Mutations in an antibody Fv against a galactitol phosphotransferase component

The target was the galactitol-specific phosphotransferase enzyme IIB component from the Terrabacteria group.

Target sequence: MKKQIIVACGGGIATSTIIASKVEKILEDNKIDASIIQCRVSEIDSHKDNADLIISSANLKKDYGVPVLQAISFISGVGVEETRKKIIEILKK

Starting Fv, numbered sequentially along each chain: VH: QVQLVQSGAEVKKPGSSVKVSCKASGGIFKYDVINWVRQAPGQGLEWMGGIMPQKGTTNYAQKFQGRVTITADKSTSTAYMELSSLRSEDTAVYYCARERYDDETGELISVVWGQGTTVTVSS VL: QSVLTQPPSASGTPGQRVTISCSGSSSNSGFSNVNWYQQLPGTAPKLLIYDYNKRPSGVPDRFSGSKSGTSASLAISGLQSEDEADYYCAALDVSKNEWVFGGGIKLTVL

Predicted starting complex, target first:
Amino acid sequence: MKKQIIVACGGGIATSTIIASKVEKILEDNKIDASIIQCRVSEIDSHKDNADLIISSANLKKDYGVPVLQAISFISGVGVEETRKKIIEILKK
Amino acid sequence: QVQLVQSGAEVKKPGSSVKVSCKASGGIFKYDVINWVRQAPGQGLEWMGGIMPQKGTTNYAQKFQGRVTITADKSTSTAYMELSSLRSEDTAVYYCARERYDDETGELISVVWGQGTTVTVSS
Amino acid sequence: QSVLTQPPSASGTPGQRVTISCSGSSSNSGFSNVNWYQQLPGTAPKLLIYDYNKRPSGVPDRFSGSKSGTSASLAISGLQSEDEADYYCAALDVSKNEWVFGGGIKLTVL
Repeated sequence: MKKQIIVACGGGIATSTIIASKVEKILEDNKIDASIIQCRVSEIDSHKDNADLIISSANLKKDYGVPVLQAISFISGVGVEETRKKIIEILKK
Repeated sequence: QVQLVQSGAEVKKPGSSVKVSCKASGGIFKYDVINWVRQAPGQGLEWMGGIMPQKGTTNYAQKFQGRVTITADKSTSTAYMELSSLRSEDTAVYYCARERYDDETGELISVVWGQGTTVTVSS
Repeated sequence: QSVLTQPPSASGTPGQRVTISCSGSSSNSGFSNVNWYQQLPGTAPKLLIYDYNKRPSGVPDRFSGSKSGTSASLAISGLQSEDEADYYCAALDVSKNEWVFGGGIKLTVL
């Protein structure tokens, strides 16, 4: 089954683009068949019903019924492997 | 005006190690990252690696992988960078820089630099 | 390999607008998250711009950042003599997961 990932920005499009690039690399390296949707935090509810994972640099406190990861590590470059492992774990369920 | 306080200058022989300290007065926040950046005489800036002290998670530039170790002591709010197998090319000013990220937005809100530590590697 | 290229020097006169460039070696060299640093002689660097166009608190609005394609730019309007410094761009290399600095550009104010 093809997975779907939401990458949501709270502030800047550049931040969500770097997160999306990191996720694309992870999907490629692990041969996970998934699509990425970039949207604003306010638009998550429109896409969540088909999503397997939501990733943002922002602290998303709302319960979307889908796993949520805060991925500041993808911006800072520190802690990336822990975030990568969590993404793989969630997507391979 | 706030700066990180680094340990003093060091003179080292080739093949030895150096350990530089960086004290972050005002504490360490959940998403703070301490980076280490060096600058050889008359040269540009070079990122060596960084640590997220609250988790202990590190990342190193490939160039320094195997020679650099970055650690932190949360109780003293101090980060350390140790560079081993020193060569003359490692002569540089070594800076620490604290990046602070907003817990809510994930935005980088500040970067504070230490004063620099001169490490001289000579016979 | 990601390389950030900056011209070695630039100059301007007080009151002018100067643009300092930074270009990647490939179209995906990590320019989505470019930082700019100012280094005054004999001092530690200082963050001027993050996330290609955002200013941290305390940085004057005469400093601005932009990007286009594989290039990023720092603009300094109302140039002042104290702006004479070295300027570095930096970006996170997506494939290597490490920060890369440009070679730096020496700005002279004449």

All structures and effects described here came from computational prediction, not measurement, and real binding may differ.

1. The first mutant combined heavy Glu99→Lys and Gly106→Ala in CDR-H3. The glutamate had grazed target Ser76, and the glycine target Ser57, Ala58 and Ile72. Predicted affinity hardly moved, so the starting design remained the reference, the best so far. The lysine found no lasting partner, while the alanine rested against target Ser57 and Ile72. Hydrogen bonds to target Gln70 and Lys22 were lost elsewhere, perhaps offsetting that packing.

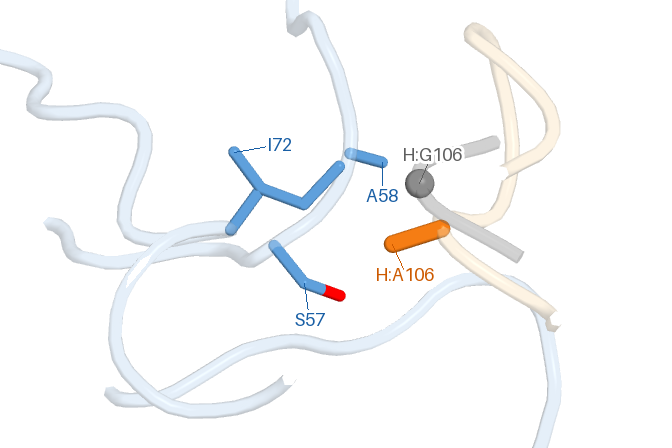
Heavy Gly106→Ala, with the old residue in gray, the new one in orange, and target Ser57, Ala58 and Ile72 in blue. Here and below, any dashes link polar atoms that lie close in one sampled model; some don't hold up in repeat predictions, and the text doesn't count them.

2. Light Asn97→Asp changed a CDR-L3 residue that hydrogen-bonded to target Lys22 and lay against Val80. The mutation was predicted to boost binding, and this mutant became the reference. Aspartate kept the valine contact and formed salt bridges with target Lys22 and Arg84. The likely benefit was a negative charge placed near these basic residues with almost no change in shape.

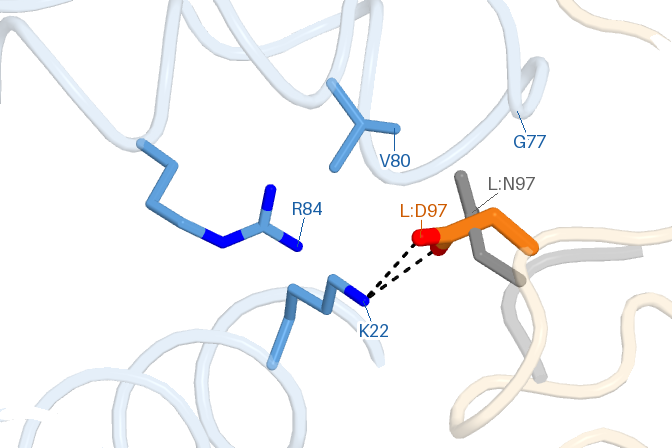
Light Asn97→Asp with target Lys22, Gly77, Val80 and Arg84.

3. In CDR-L2, light Tyr52→Lys replaced a ring that leaned on target Ala14. Computed binding was about the same, and the reference stood. Lysine made no persistent contact, and light Asn33 came away from target Ile18, suggesting that neither piece of packing was essential.

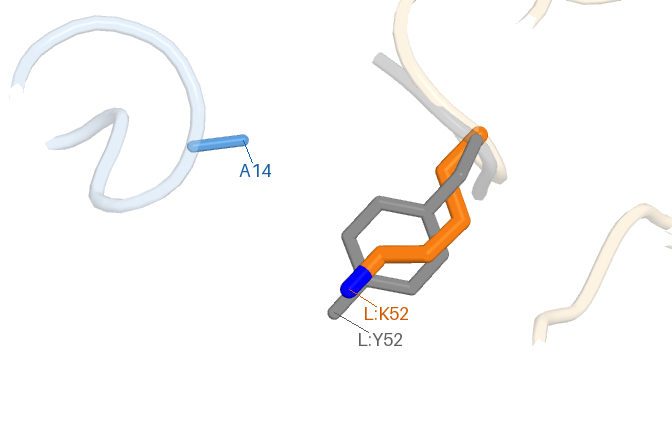
Light Tyr52→Lys beside target Ala14.

4. Heavy Glu107→Ala shortened a CDR-H3 side chain that only brushed target Gly11 and Gly12. The change was computed to be neutral and was not kept. Alanine had no stable contact with the target, and the glutamate had probably contributed little.

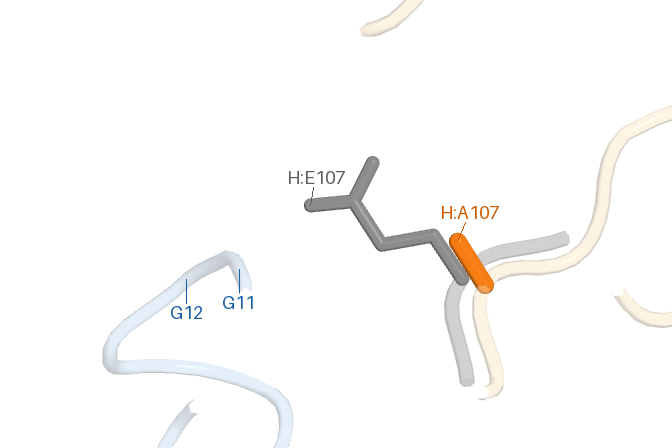
Heavy Glu107→Ala near target Gly11 and Gly12.

5. Light Leu92→Phe enlarged a CDR-L3 residue that sat against target Gly77. Predicted affinity decreased. The ring reached target Lys22 as well as Gly77, but that lysine lost its salt bridge to light Asp97 and its hydrogen bond to the light Val94 backbone. Packing also shifted elsewhere. The extra bulk seemed to displace polar interactions worth more than the new contact.

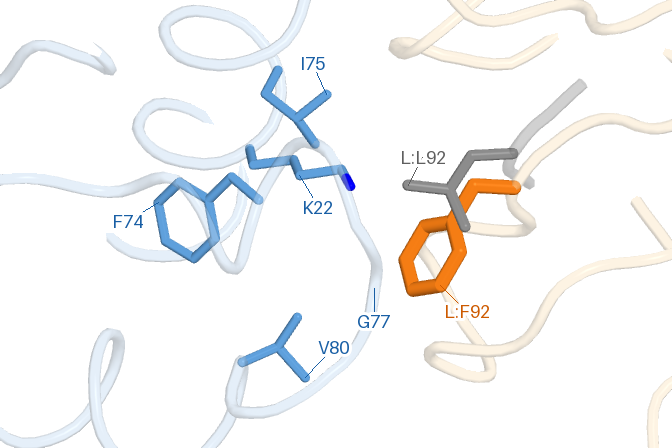
Light Leu92→Phe among target Lys22, Phe74, Ile75, Gly77 and Val80.

6. Also in CDR-L3, light Trp99→Met removed an indole that hydrogen-bonded to the backbone of target Ser76. This left predicted affinity essentially unchanged, and the reference kept its tryptophan. Methionine did not engage the target steadily, and other light-chain packing on target Ala14 and Ile18 disappeared. The contacts did not explain why these losses were tolerated.

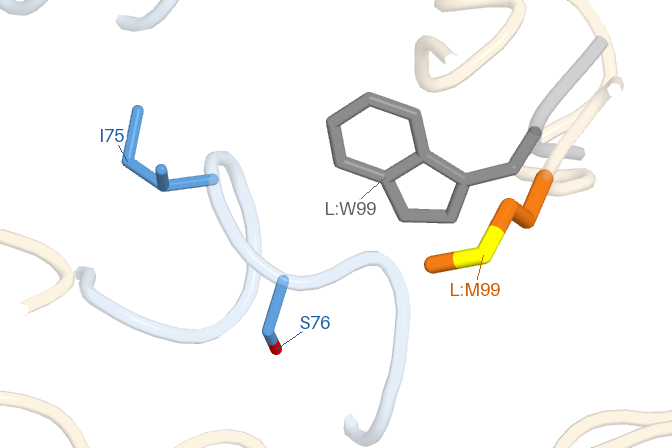
Light Trp99→Met with target Ile75 and Ser76.

7. Heavy Gly106→Val returned to the CDR-H3 glycine that skimmed target Ser57, Ala58 and Ile72. The mutation was computed to be strongly unfavorable. The mutant could not be placed on the target with confidence, so its contacts were unknown. Since alanine had been tolerated in the first mutant, one possibility was that valine, which branches right beside the backbone, crowded the site or distorted the loop.

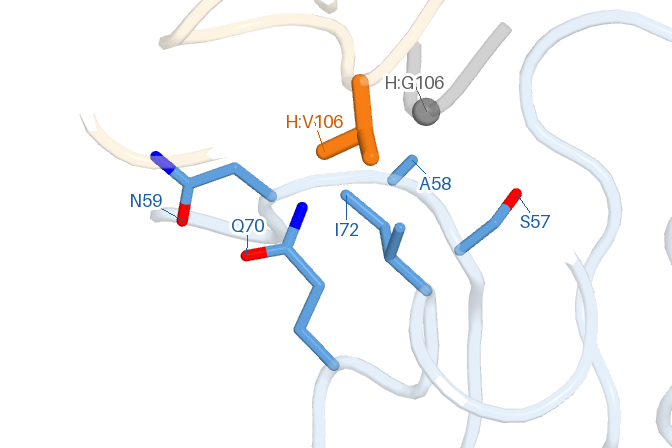
Heavy Gly106→Val, laid onto the reference's pose, with target Ser57, Ala58, Asn59, Gln70 and Ile72.

8. In CDR-H2, heavy Thr57→Tyr replaced a residue in marginal contact with target Val78, Gly79 and Glu82. Predicted affinity increased, and the tyrosine joined light Asp97 in the reference. Its ring lay against target Gly79 and Glu82. Glycine leaves the backbone exposed, and a long, flat side chain could probably cover a surface that threonine scarcely reached.

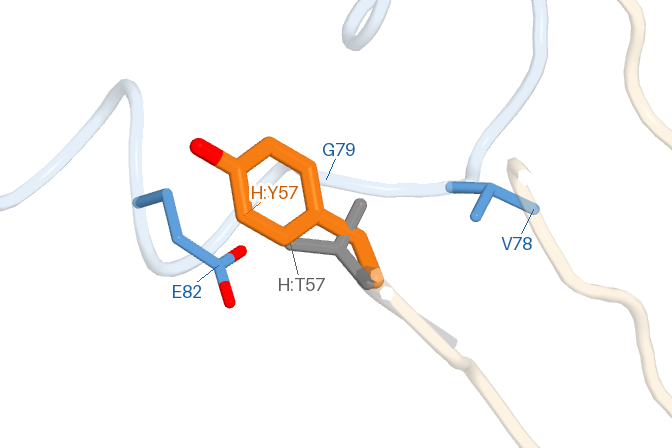
Heavy Thr57→Tyr with target Val78, Gly79 and Glu82.

9. Light Ser32→Ile altered a CDR-L1 residue resting on target Ile18. It was predicted to diminish binding sharply. Isoleucine still touched Ile18, but contacts changed across the interface: hydrogen bonds appeared from the heavy Thr105 backbone to target Ser57 and from light Asn33 to the target Ile75 backbone, while light Val94 stopped packing against target Lys22. The larger residue may have pushed the Fv into a less suitable position.

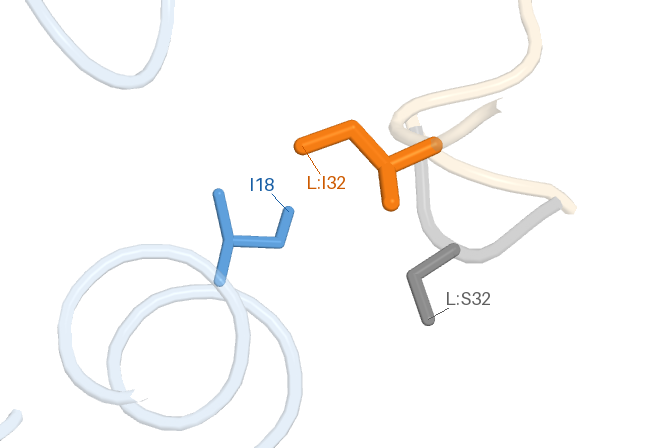
Light Ser32→Ile beside target Ile18, with the reference laid onto the mutant's pose.

10. This mutant paired heavy Ile51→Leu in CDR-H2 with light Tyr52→Phe in CDR-L2. The isoleucine had just reached target Val78, and the tyrosine lay on target Ala14. Together the mutations were computed to be unfavorable. Leucine remained at the fringe of Val78, and phenylalanine held no steady contact. Losing the Ala14 contact had cost little with lysine, so the contacts gave no clear explanation, and neither mutation could be blamed alone.

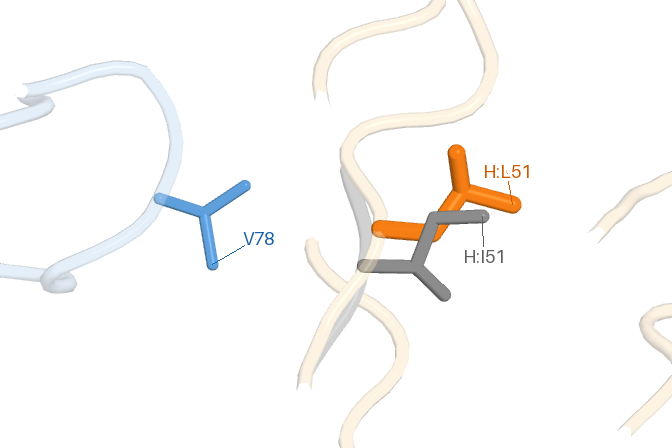
Heavy Ile51→Leu near target Val78.

11. Heavy Asp103→Leu changed a CDR-H3 residue whose backbone hydrogen-bonded to target Gln70. A decrease in predicted affinity followed. The backbone bond survived, so the cause presumably lay in the side chain. An acidic group may have suited the surrounding water or the loop's shape better than a hydrophobic one.

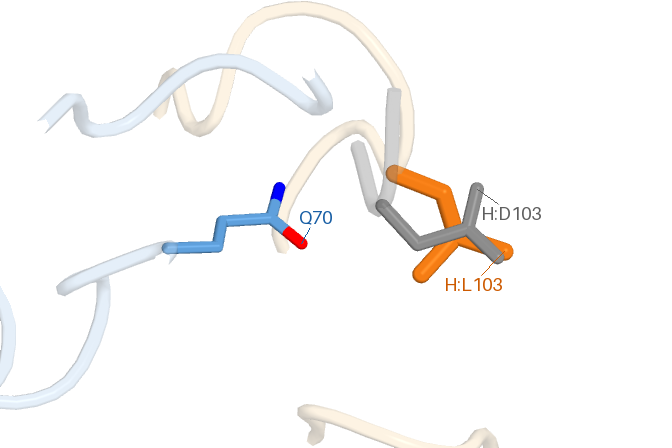
Heavy Asp103→Leu with target Gln70.

12. Heavy Gly106→Leu put a long side chain where glycine lightly touched target Ser57 and Ile72. Predicted affinity decreased, though less steeply than with valine. Leucine pressed against target Ser57, Ala58, Gln70 and Ile72. Meanwhile, heavy Tyr31 left Ile72, heavy Asp103 lost its backbone bond to Gln70, and hydrogen bonds around target Asn59 were rearranged. The site apparently had room for about a methyl group, with leucine's more distant branch easier to accommodate than valine's.

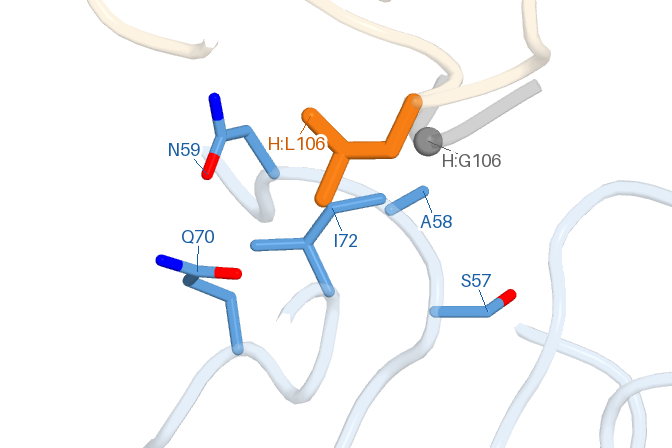
Heavy Gly106→Leu among target Ser57, Ala58, Asn59, Gln70 and Ile72.

13. Light Ser32→Ala removed the hydroxyl from the serine next to target Ile18. The mutation was predicted to diminish binding. Alanine kept that contact, but light Asn33 traded its own packing on Ile18 for a hydrogen bond to the target Ile75 backbone, a bond also seen in the isoleucine mutant. Both nonpolar replacements had fared poorly, suggesting that serine's polarity mattered along with its small size.

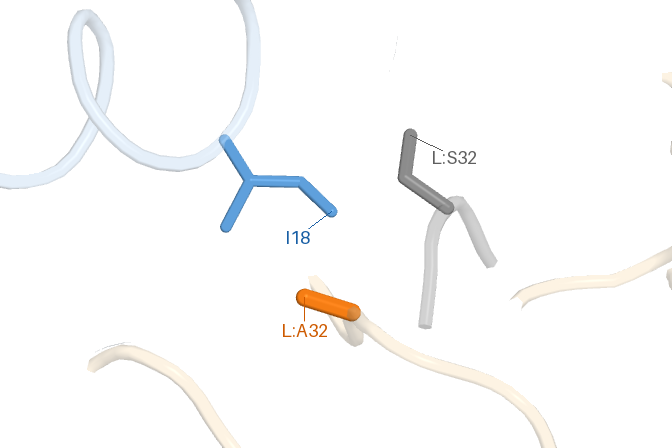
Light Ser32→Ala beside target Ile18, with the reference superimposed on the mutant's pose.

14. Light Asp97→Ser replaced the CDR-L3 aspartate, which in this reference formed a salt bridge with target Lys22 and touched Val80. The computed effect was unfavorable. Serine preserved the valine contact but offered the lysine only a hydrogen bond, as asparagine had. This strengthened the inference that the position benefited from negative charge.

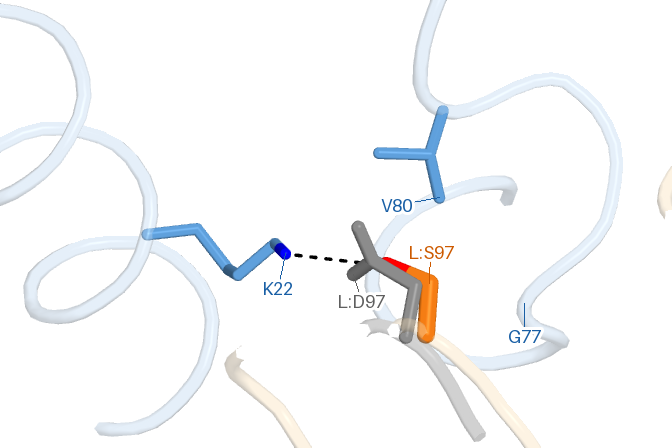
Light Asp97→Ser with target Lys22, Gly77 and Val80.

15. Heavy Gly50→Gln added a side chain in CDR-H2, where glycine had made glancing contact with target Val78. Predicted affinity decreased greatly. Yet glutamine hydrogen-bonded to the backbone of target Ser76 and Val78, and both it and heavy Met52 packed against Val78. These gains did not account for the result; crowding or the cost of burying a polar amide may have outweighed them.

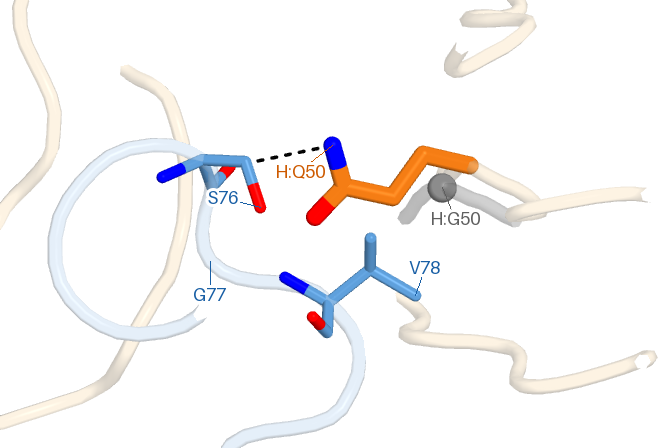
Heavy Gly50→Gln with target Ser76, Gly77 and Val78.

16. Heavy Met52→Glu in CDR-H2 came together with heavy Asp103→Glu in CDR-H3. The methionine had brushed target Ser76 and Val78, and the aspartate's backbone had bonded to target Gln70. The pair was predicted to boost binding and entered the reference. Heavy Glu52 only grazed Val78, and heavy Glu103 kept the same backbone bond, so no new contact explained the gain. Longer-range electrostatics or loop preferences may have contributed, but neither mutation was tested alone.

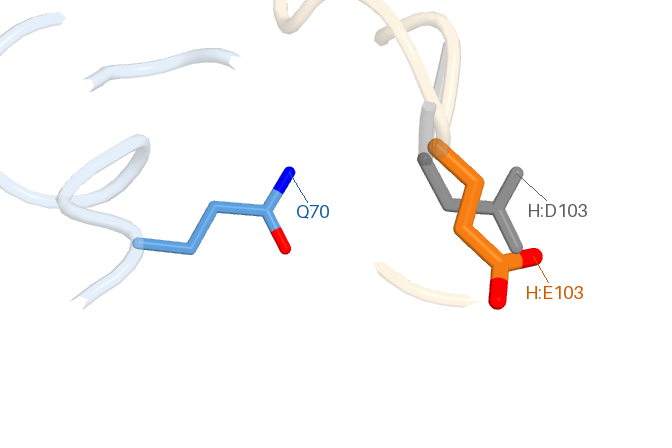
Heavy Asp103→Glu beside target Gln70.

That mutant was the best design overall. It carried light Asn97→Asp and heavy Thr57→Tyr, Met52→Glu and Asp103→Glu, and its predicted binding was far more favorable than at the start, with a confidently modelled interface.

Final sequence: VH: QVQLVQSGAEVKKPGSSVKVSCKASGGIFKYDVINWVRQAPGQGLEWMGGIEPQKGYTNYAQKFQGRVTITADKSTSTAYMELSSLRSEDTAVYYCARERYDEETGELISVVWGQGTTVTVSS VL: QSVLTQPPSASGTPGQRVTISCSGSSSNSGFSNVNWYQQLPGTAPKLLIYDYNKRPSGVPDRFSGSKSGTSASLAISGLQSEDEADYYCAALDVSKDEWVFGGGIKLTVL

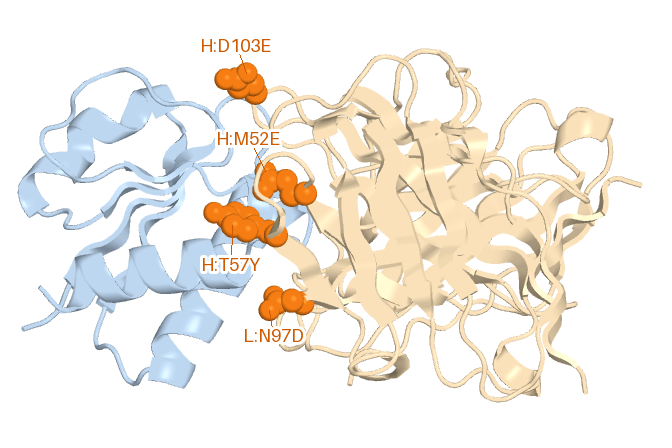
The whole final complex, with the target in pale blue, the Fv in pale orange, and side chains that differ from the start as orange spheres.

The predictions favored a binder that surrounded the target's Ile72 to Val80 stretch and extended to its neighbors. The clearest preferences were an acidic residue at light 97, facing target Lys22 and Arg84, and a tyrosine at heavy 57, covering target Gly79 and Glu82. Glutamates at heavy 52 and 103 were favored as a pair.

Several residues carried the modelled interface without being varied. Heavy Tyr31 and Tyr101 laid aromatic rings on target Ile72, heavy Val33 met target Val78, heavy Asn59 bonded to the target Gly77 backbone, and heavy Glu104 paired with target Lys61. The light chain lined the target helix from Ala14 to Lys25, with light Val94 at one end.

The predictions also favored keeping a small polar serine at light 32, glycine at heavy 50, and glycine or perhaps alanine at heavy 106. They argued against phenylalanine at light 92 and leucine at heavy 103, whereas heavy 107, light 52 and light 99 each tolerated a substitution. Above all, they disfavored extra bulk at apparently tight positions, even when it created new contacts.